# Fitting a minibinder to a site of arginines and aromatic rings

How does a small protein grip a surface that is both charged and greasy? This site on the RNA 2',3'-cyclic phosphodiesterase of a Clostridiaceae bacterium mixes flexible, positively charged side chains with aromatic rings. A binder has to cover the rings without stranding the nearby charges away from water or a partner.

Target sequence: MRLFTAILFNDEVKDKLEKIKNTVRAYAIKGNFTLKNNLHLTLVFLGEVEQCDVDSIVKALDKVEYNKFDMTLNRLGKFSRRDGDILWLGMDKENSDLARLRKLVYRELGKLGFHQDKFTPHITLGRRVVLKEDLDSIQTNEISTRVDRISLMLSERVDNVLTYTEIYSKNLH

Starting 69-residue minibinder: QEEEFTEEEEEEYDQLENFIDAWINGIPPEDLRRPALQPTPENLERMKRLARKFKDFFSEEDLRELRSM

Predicted complex (target, then binder):
């Protein structure tokens, strides 16, 4: 099973993310843009996991205790690649609550041998994107959202469509 | 000499890209038929060799993070 841990968004926030994605898409010559229901912020990528190890991951996530907090998404960024860029929405400054929450999740999963060290908070909007204008020329509104749970996600293809399914969640306090 | 990628180089580049995206940047691989190789000592050594071969196609930050793994 291909698994990762993430922050998901409610329908109102996903609608706002979709608008930003579509604003960016209007400047794209090409790209594969993230489906609305696949928009997420990865906390820790787990890779290929055996079915029998899933219960241990769930128990590790249950040990994470943190309060709900707000975060603001306000910066378009990219990772440059040969065949087009990965475009994302992130933040200008580190959110200390998000960094602390991620550290707790990373620590509990690290006890199971899962190590994904770098954390650059971002929501992927599209892959293999080529823009007709500089990324810095694209203006978008800020999005504020409440973080109230962490999710364990399964990455699969359902009818040849890349689909992320929440298989477990832990509520924040 | 500047040449286009061979089929082997295309596969090597794709393996490196998937590895960097997944394990350095936390981006789930889009193609489920191409596994993001687990960061075992053997796979890390291979990815570091490929990073030297394809260094011009990735940011210095990504290359630095990979070298430090």
């Amino acid at each position: 099973m291909r698994l990762f841990t993430a922050i998901l968004f409610n329908d109102e926030v996903k609608d706002k993310l979709e608008k930003i994605k579509n604003t960016v898409r209007a400047y794209a010559i090409k790209g594969n843009f993230t489906l609305k229901n696949n928009l997420h912020l990865t906390l820790v990528f787990l890779g290929e996991v055996e079915q029998c190890d899933v219960d241990s991951i769930v128990k590790a996530l249950d040990k994470v205790e943190y309060n709900k907090f707000d975060m603001t998404l306000n910066r378009l960024g990219k990772f440059s690649r040969r065949d087009g860029d990965i475009l994302w929405l992130g933040m200008d400054k580190e959110n200390s609550d998000l960094a602390r929450l991620r550290k707790l999740v990373y620590r509990e999963l690290g006890k199971l041998g899962f190590h994904q060290d770098k954390f650059t908070p971002h929501i992927t909007l599209g892959r293999r994107v080529v823009l007709k204008e500089d990324l810095d020329s694209i203006q978008t509104n800020e999005i504020s959202t409440r973080v109230d749970r962490i999710s364990l996600m399964l990455s699969e293809r359902v009818d040849n469509v890349l689909t992320y399914t929440e298989i477990y969640s832990k509520n924040l306090h | 000499q500047e040449e286009e990628f061979t089929e082997e180089e295309e596969e090597e580049y794709d393996q490196l890209e998937n590895f960097i995206d997944a394990w350095i940047n936390g981006i789930p691989p889009e193609d489920l038929r191409r596994p993001a190789l687990q960061p075992t000592p053997e796979n890390l050594e291979r990815m570091k060799r490929l990073a030297r071969k394809f260094k011009d196609f990735f940011s210095e930050e990504d290359l630095r993070e990979l070298r430090s793994m």

All structures and binding effects here are computational predictions, with no experimental measurements behind them.

The binder meets the site with its first helix, the long loop after it, and a stretch running from helix 2 into helix 3. Each step applies script-chosen edits to the incumbent, the best design so far, and is judged against it.

## The long loop

Step 1 makes the edit G26I, and expected binding stays about the same. The glycine's backbone hydrogen bond to target T42 gives way to isoleucine packing against target T42, Q116 and F119. Nearby, binder P28 loses touch with target H40 and Y164, so gains and losses may cancel. Glycine stays.

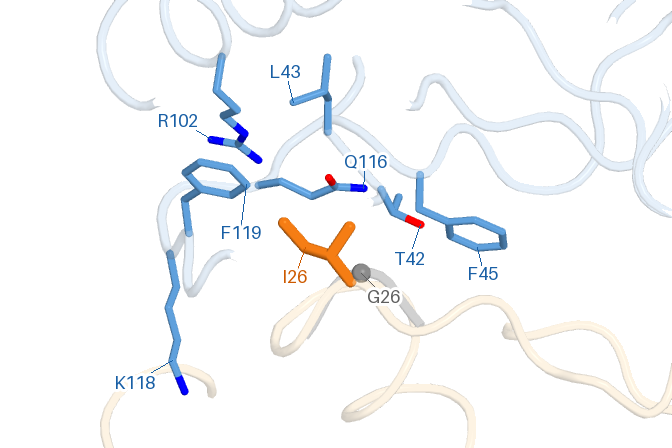
G26I beside target T42, Q116 and F119, with the old side chain gray, the new one orange and target residues blue. The close-ups each come from a single predicted structure, whose polar contacts are dashed; some don't hold up in repeat predictions, and the text doesn't count them.

Step 2 combines P29E, E30G, F57L and E61N, and is expected to give a far weaker binder. In the incumbent, P29 rests on target R2 and F45, while E30 hydrogen-bonds to target N32 and R157. On the later helices, F57 lies against target R82 and E61 pairs with target K118. The variant cannot be placed reliably on the target, so the damage cannot be traced to any one edit.

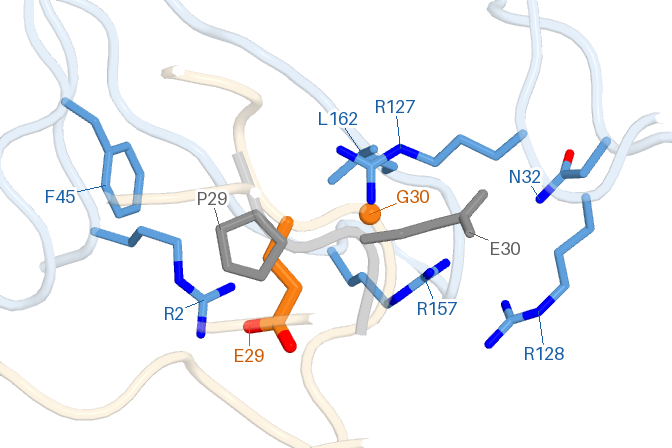
P29E and E30G, with target R2, N32, F45, R127 and R157.

## The N-terminus and the loop's second half

With E3P alone, step 3 is expected to yield a stronger binder, and it becomes the incumbent. Neither residue at this N-terminal position holds a steady contact with the target, though binder E30 gains a salt bridge to target R128. Proline may restrain the tail, but local contacts do not explain the gain.

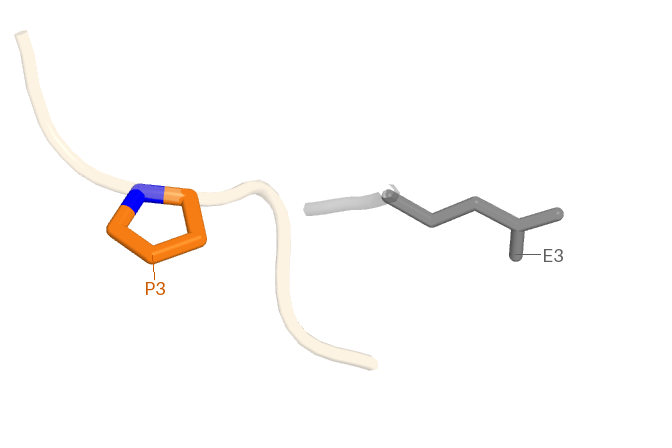
E3P, with the old binder laid onto the new pose and no target residue close enough to draw.

Step 4 adds E2N and Q38E; the result is expected to be a stronger binder, and both edits carry forward. Binder position 2 has no steady target contact before or after. In the loop, Q38 donates a hydrogen bond to the backbone of target E48, whereas glutamate only grazes that residue. The contacts offer no clear reason for the improvement.

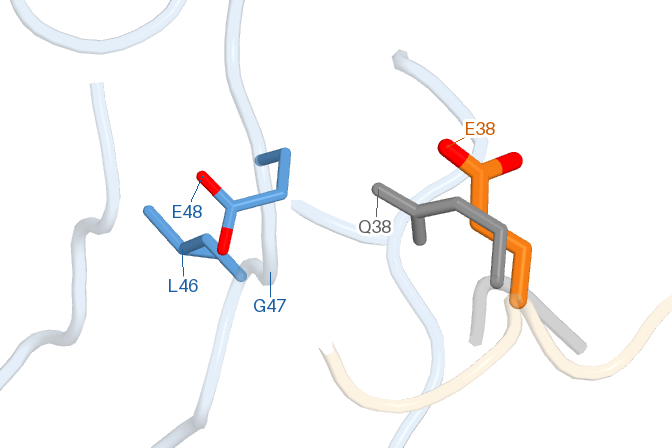
Q38E next to target L46, G47 and E48.

Step 5 pairs L32P with E45A, and a weaker binder is expected. Binder L32 spreads across target R2, S155, E156 and R157, while proline reaches only R157. The backbone hydrogen bonds from binder positions 31 and 32 to target R2 also disappear. Since binder position 45, on helix 2, makes no steady contact, the loop is the likelier source of trouble in this combination.

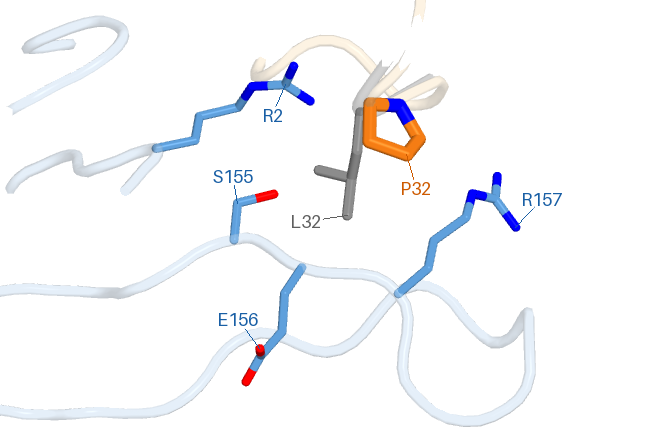
L32P among target R2, S155, E156 and R157.

Q1L, E30D and L32S, in step 6, leave predicted binding essentially unchanged and are not kept. The binder's first residue lets go of target R82, and the shorter D30 loses the hydrogen bond to target N32 while its backbone bonds to target R157. Serine gives up most of the leucine's packing, and the backbone bonds from positions 31 and 32 to target R2 vanish again. Losing them evidently need not cost much.

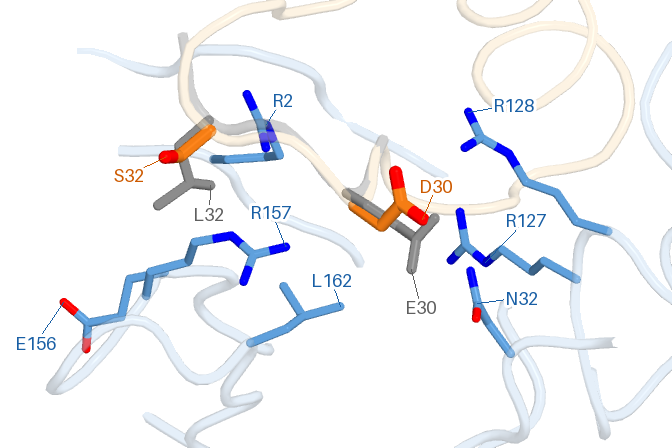
E30D and L32S, with target R2, N32, R127 and R157.

## The helices facing target R81 and K118

Step 7 introduces Q1W and D62Y, and the variant is expected to be a much weaker binder. In the incumbent, Q1 touches target R82, and D62 on helix 3 forms salt bridges with target R81 and K118. Replacing that acid with a bulky, neutral ring is a plausible cause, but no dependable pose emerges and the tryptophan could also contribute.

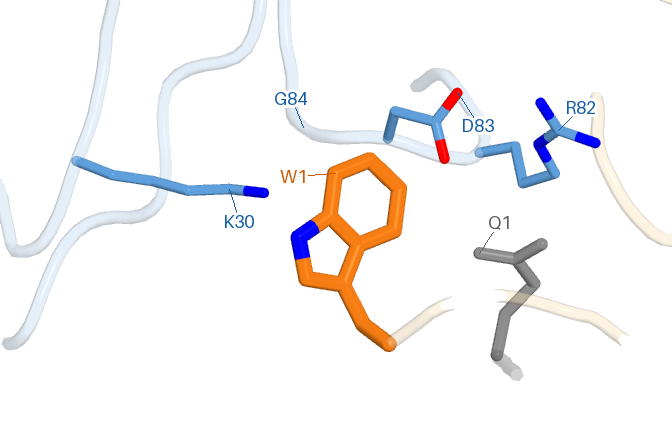
Q1W near target R82, D83 and G84, with the variant laid onto the earlier design's pose.

Step 8 tries A22I, D62E and E65D, for about the same expected binding. Binder position 22 still leans on target F45. E62 keeps the salt bridge to target R81, and D65 takes over the one to target K118. Preserving negative charge may let helix 3 swap partners at little cost. The incumbent stands.

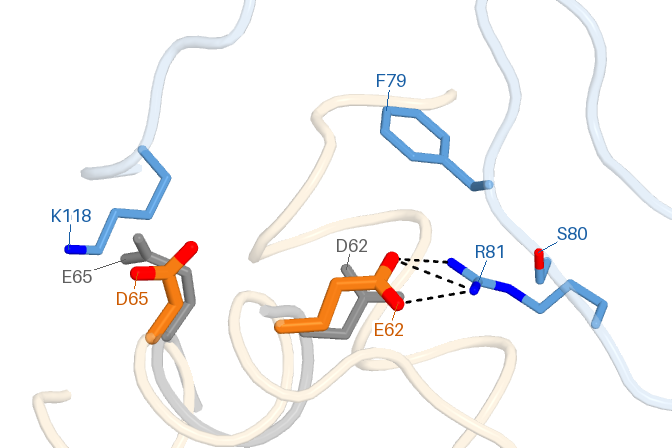
D62E and E65D facing target R81 and K118.

After N25V and E38R in step 9, the binder is expected to be neither stronger nor weaker, and neither edit is retained. At the end of helix 1, valine still covers target F79 but cannot reproduce the asparagine's hydrogen bond to target K118. In the loop, arginine donates hydrogen bonds to the backbone of target L46 and E48, perhaps compensating.

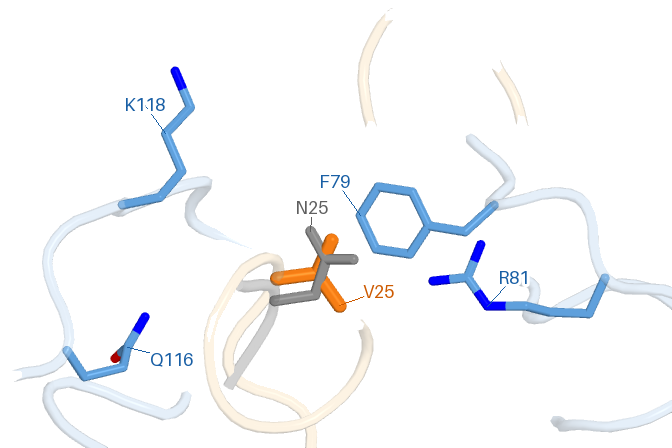
N25V with target F79, R81, Q116 and K118.

## The loop near target F4 and Y164

Step 10 makes G26L and P28W, and a far weaker binder is expected. Binder P28 sits against target F4 and Y164. Tryptophan keeps Y164 but leaves F4 for target R2, F45 and S155, while leucine trades the backbone bond to target T42 for packing. Binder P29, E30 and D31 all lose contacts. Because a similar side chain at position 26 is tolerated in step 1, suspicion falls on the large ring displacing the loop, though it is not tested alone.

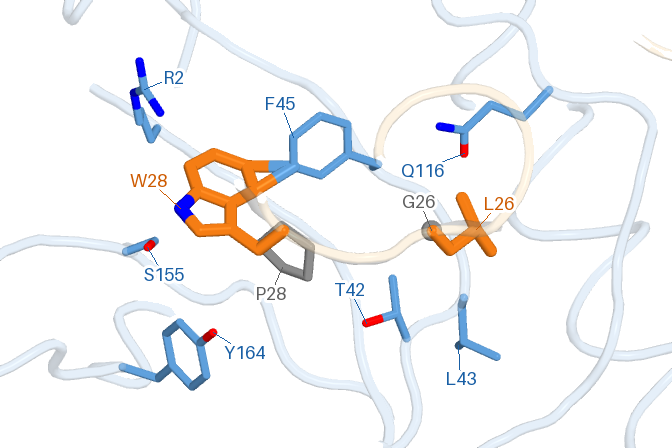
P28W and G26L, with target R2, T42, F45, S155 and Y164.

P28K, E38D and F57M together, in step 11, are expected to make a much weaker binder, with no trustworthy bound pose. Lysine puts a flexible positive charge where a rigid proline meets aromatic rings, which looks like a poor match. However, methionine also replaces the binder ring that lies against target R82, and the acid near target E48 is shortened, so the blame may be shared.

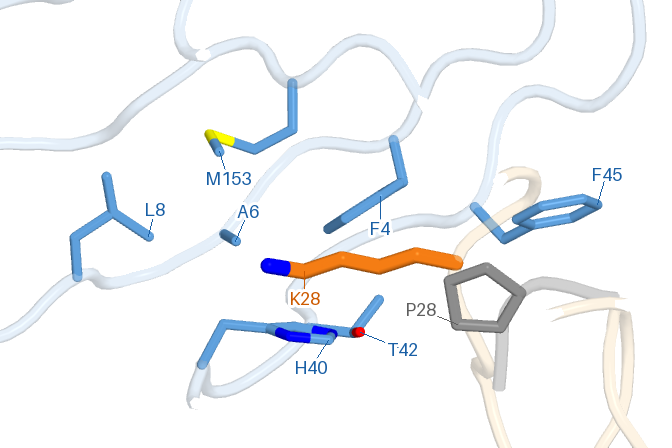
P28K near target F4, H40, T42 and F45, with the variant laid onto the earlier design's pose.

## Helix 1 and its neighbors

Step 12 brings E11K, A22S, N25H and L32P. This design is expected to be a stronger binder and becomes the incumbent. K11 makes no steady contact, S22 stays against target F45, and H25 stays against target F79 without the former hydrogen bond to target K118. That lysine gains a salt bridge from binder E65.

Unlike in step 5, P32 preserves the backbone bond to target R2, suggesting that the proline's fit depends on the surrounding sequence. No single edit can claim the gain.

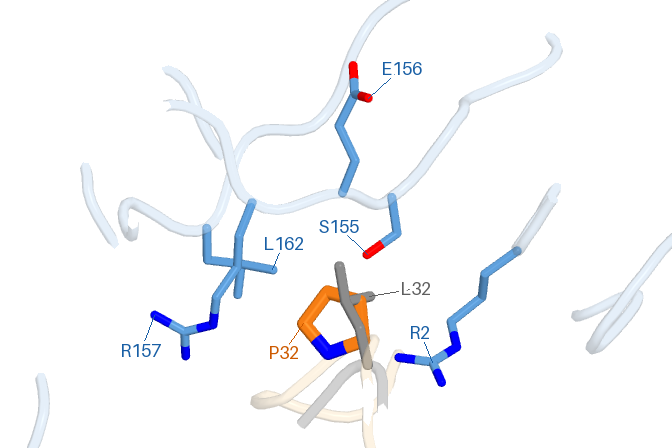
L32P with target R2, S155, E156, R157 and L162.

From step 13, with D14E, S22N, I24T and F58W, comes a design expected to be a weaker binder. Binder position 14 still lacks a steady contact, N22 still meets target F45, and W58 still meets target R81. The clearest change is at I24, whose packing against target K118 fades to a light touch with threonine. Less nonpolar cover for the lysine's carbon chain may be part of the cost.

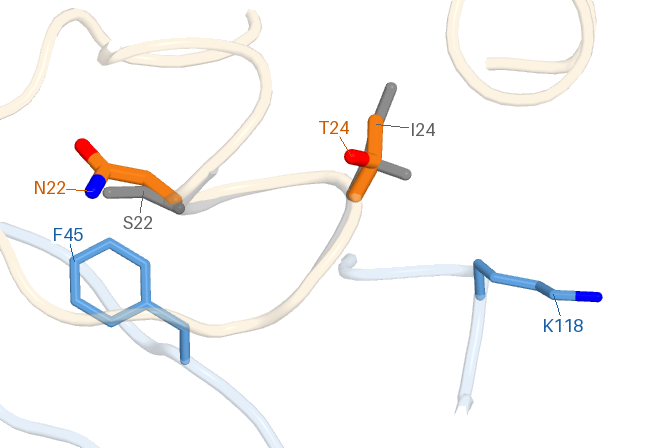
S22N and I24T beside target F45 and K118.

Step 14 tests E10D and R34T; predicted binding holds level, and the incumbent remains. The shorter acid still forms a salt bridge with target R82, and binder position 34 only brushes target R2 either way. Binder D14 also pairs with R82, but approaches the like-charged target D83, while binder I24 and E65 lose interactions with target K118. These shifts may offset one another.

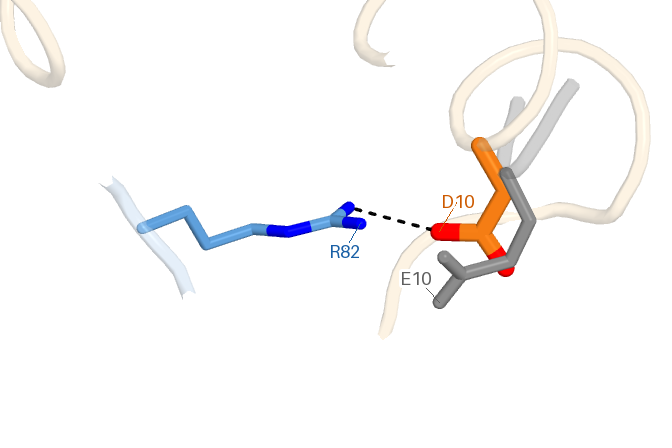
E10D opposite target R82.

## The flanks of the interface

The lone edit F58H, in step 15, is expected to produce a weaker binder. In the loop before helix 3, phenylalanine lies against target R81, whereas histidine scarcely reaches it. Binder P35 also loses contact with target E48. A broad aromatic face suits arginine's flat, charged end, and the smaller, more polar ring probably serves less well.

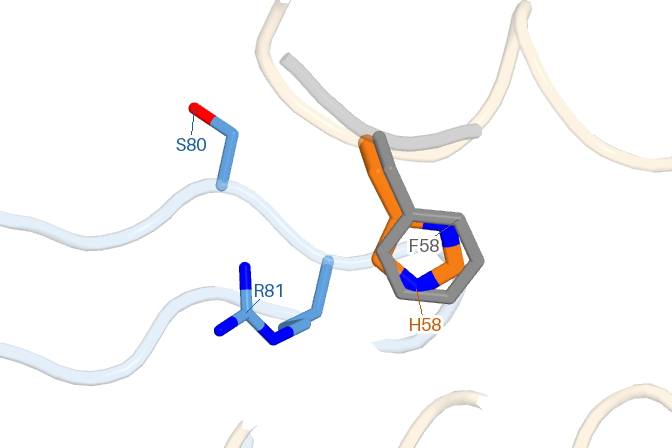
F58H next to target S80 and R81.

Step 16 combines R33N, A36I and D62E, giving what is expected to be a stronger binder and a new incumbent. Where alanine has no steady contact, I36 reaches from the long loop onto target R2, F45 and G47. N33 only skims the target, and E62 maintains the salt bridge to target R81. Binder D31 gains a salt bridge to target R157, and binder R34 a backbone bond to target R2. The added nonpolar packing is an appealing explanation, although A36I is not isolated.

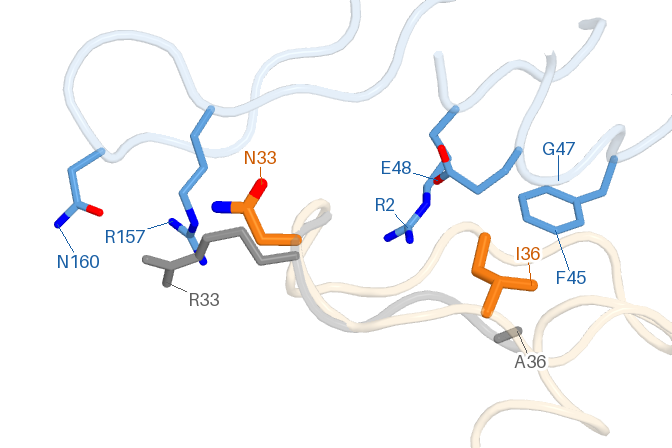
A36I and R33N, with target R2, F45, G47 and R157.

Step 17 makes Q1H, with no appreciable change in expected binding. Glutamine and histidine both make only glancing contact with target R82 and D83, so there seems little to gain or lose. Glutamine stays.

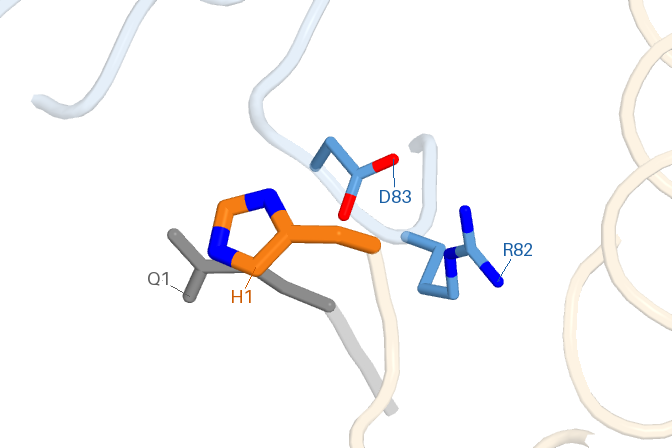
Q1H near target R82 and D83.

## The interface as a whole

The best design is the one from step 16, and it is expected to be a far stronger binder than the start. It carries E2N, E3P, E11K, A22S, N25H, L32P, R33N, A36I, Q38E and D62E, and its interface is predicted with confidence.

Final sequence: QNPEFTEEEEKEYDQLENFIDSWIHGIPPEDPNRPILEPTPENLERMKRLARKFKDFFSEEELRELRSM

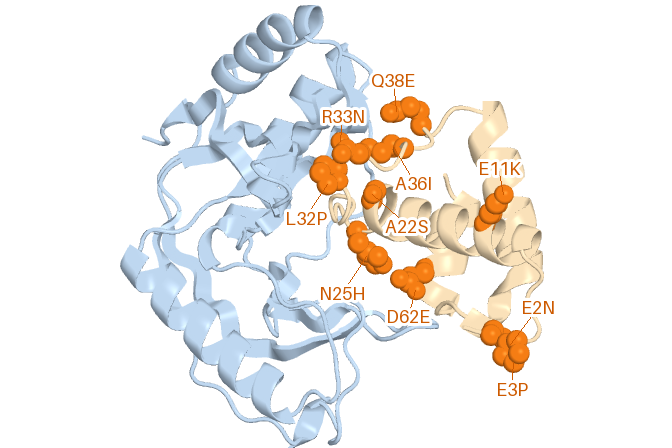
The final complex, with the target pale blue, the binder pale orange and side chains that differ from the start as orange spheres.

The predictions favor a loop that brings compact, nonpolar side chains to the target's rings: binder I27 on target F79, P28 among target F4, H40 and Y164, and P29 and I36 on target F45, joined by W23 from helix 1. The loop's backbone supplies hydrogen bonds to target T42, R127 and R2.

Around that center, they favor acids opposite the target's positive charges. Binder E10 pairs with target R82, D21 and E62 with R81, E61 and E65 with K118, E30 with R128, and D31 with R157. Either acid appears acceptable at binder positions 10, 30, 62 and 65. The charged side chains also take nonpolar cover, with binder Y13 and F57 on target R82, F58 on R81, and I24 on K118.

The clearest edit to avoid is histidine at binder position 58. With less certainty, because the edits come in groups, the predictions also argue against a bulky or charged replacement for P28, a smaller polar residue at 24, an aromatic ring in place of the acid at 62, and changing P29, E30, F57 and E61 all at once.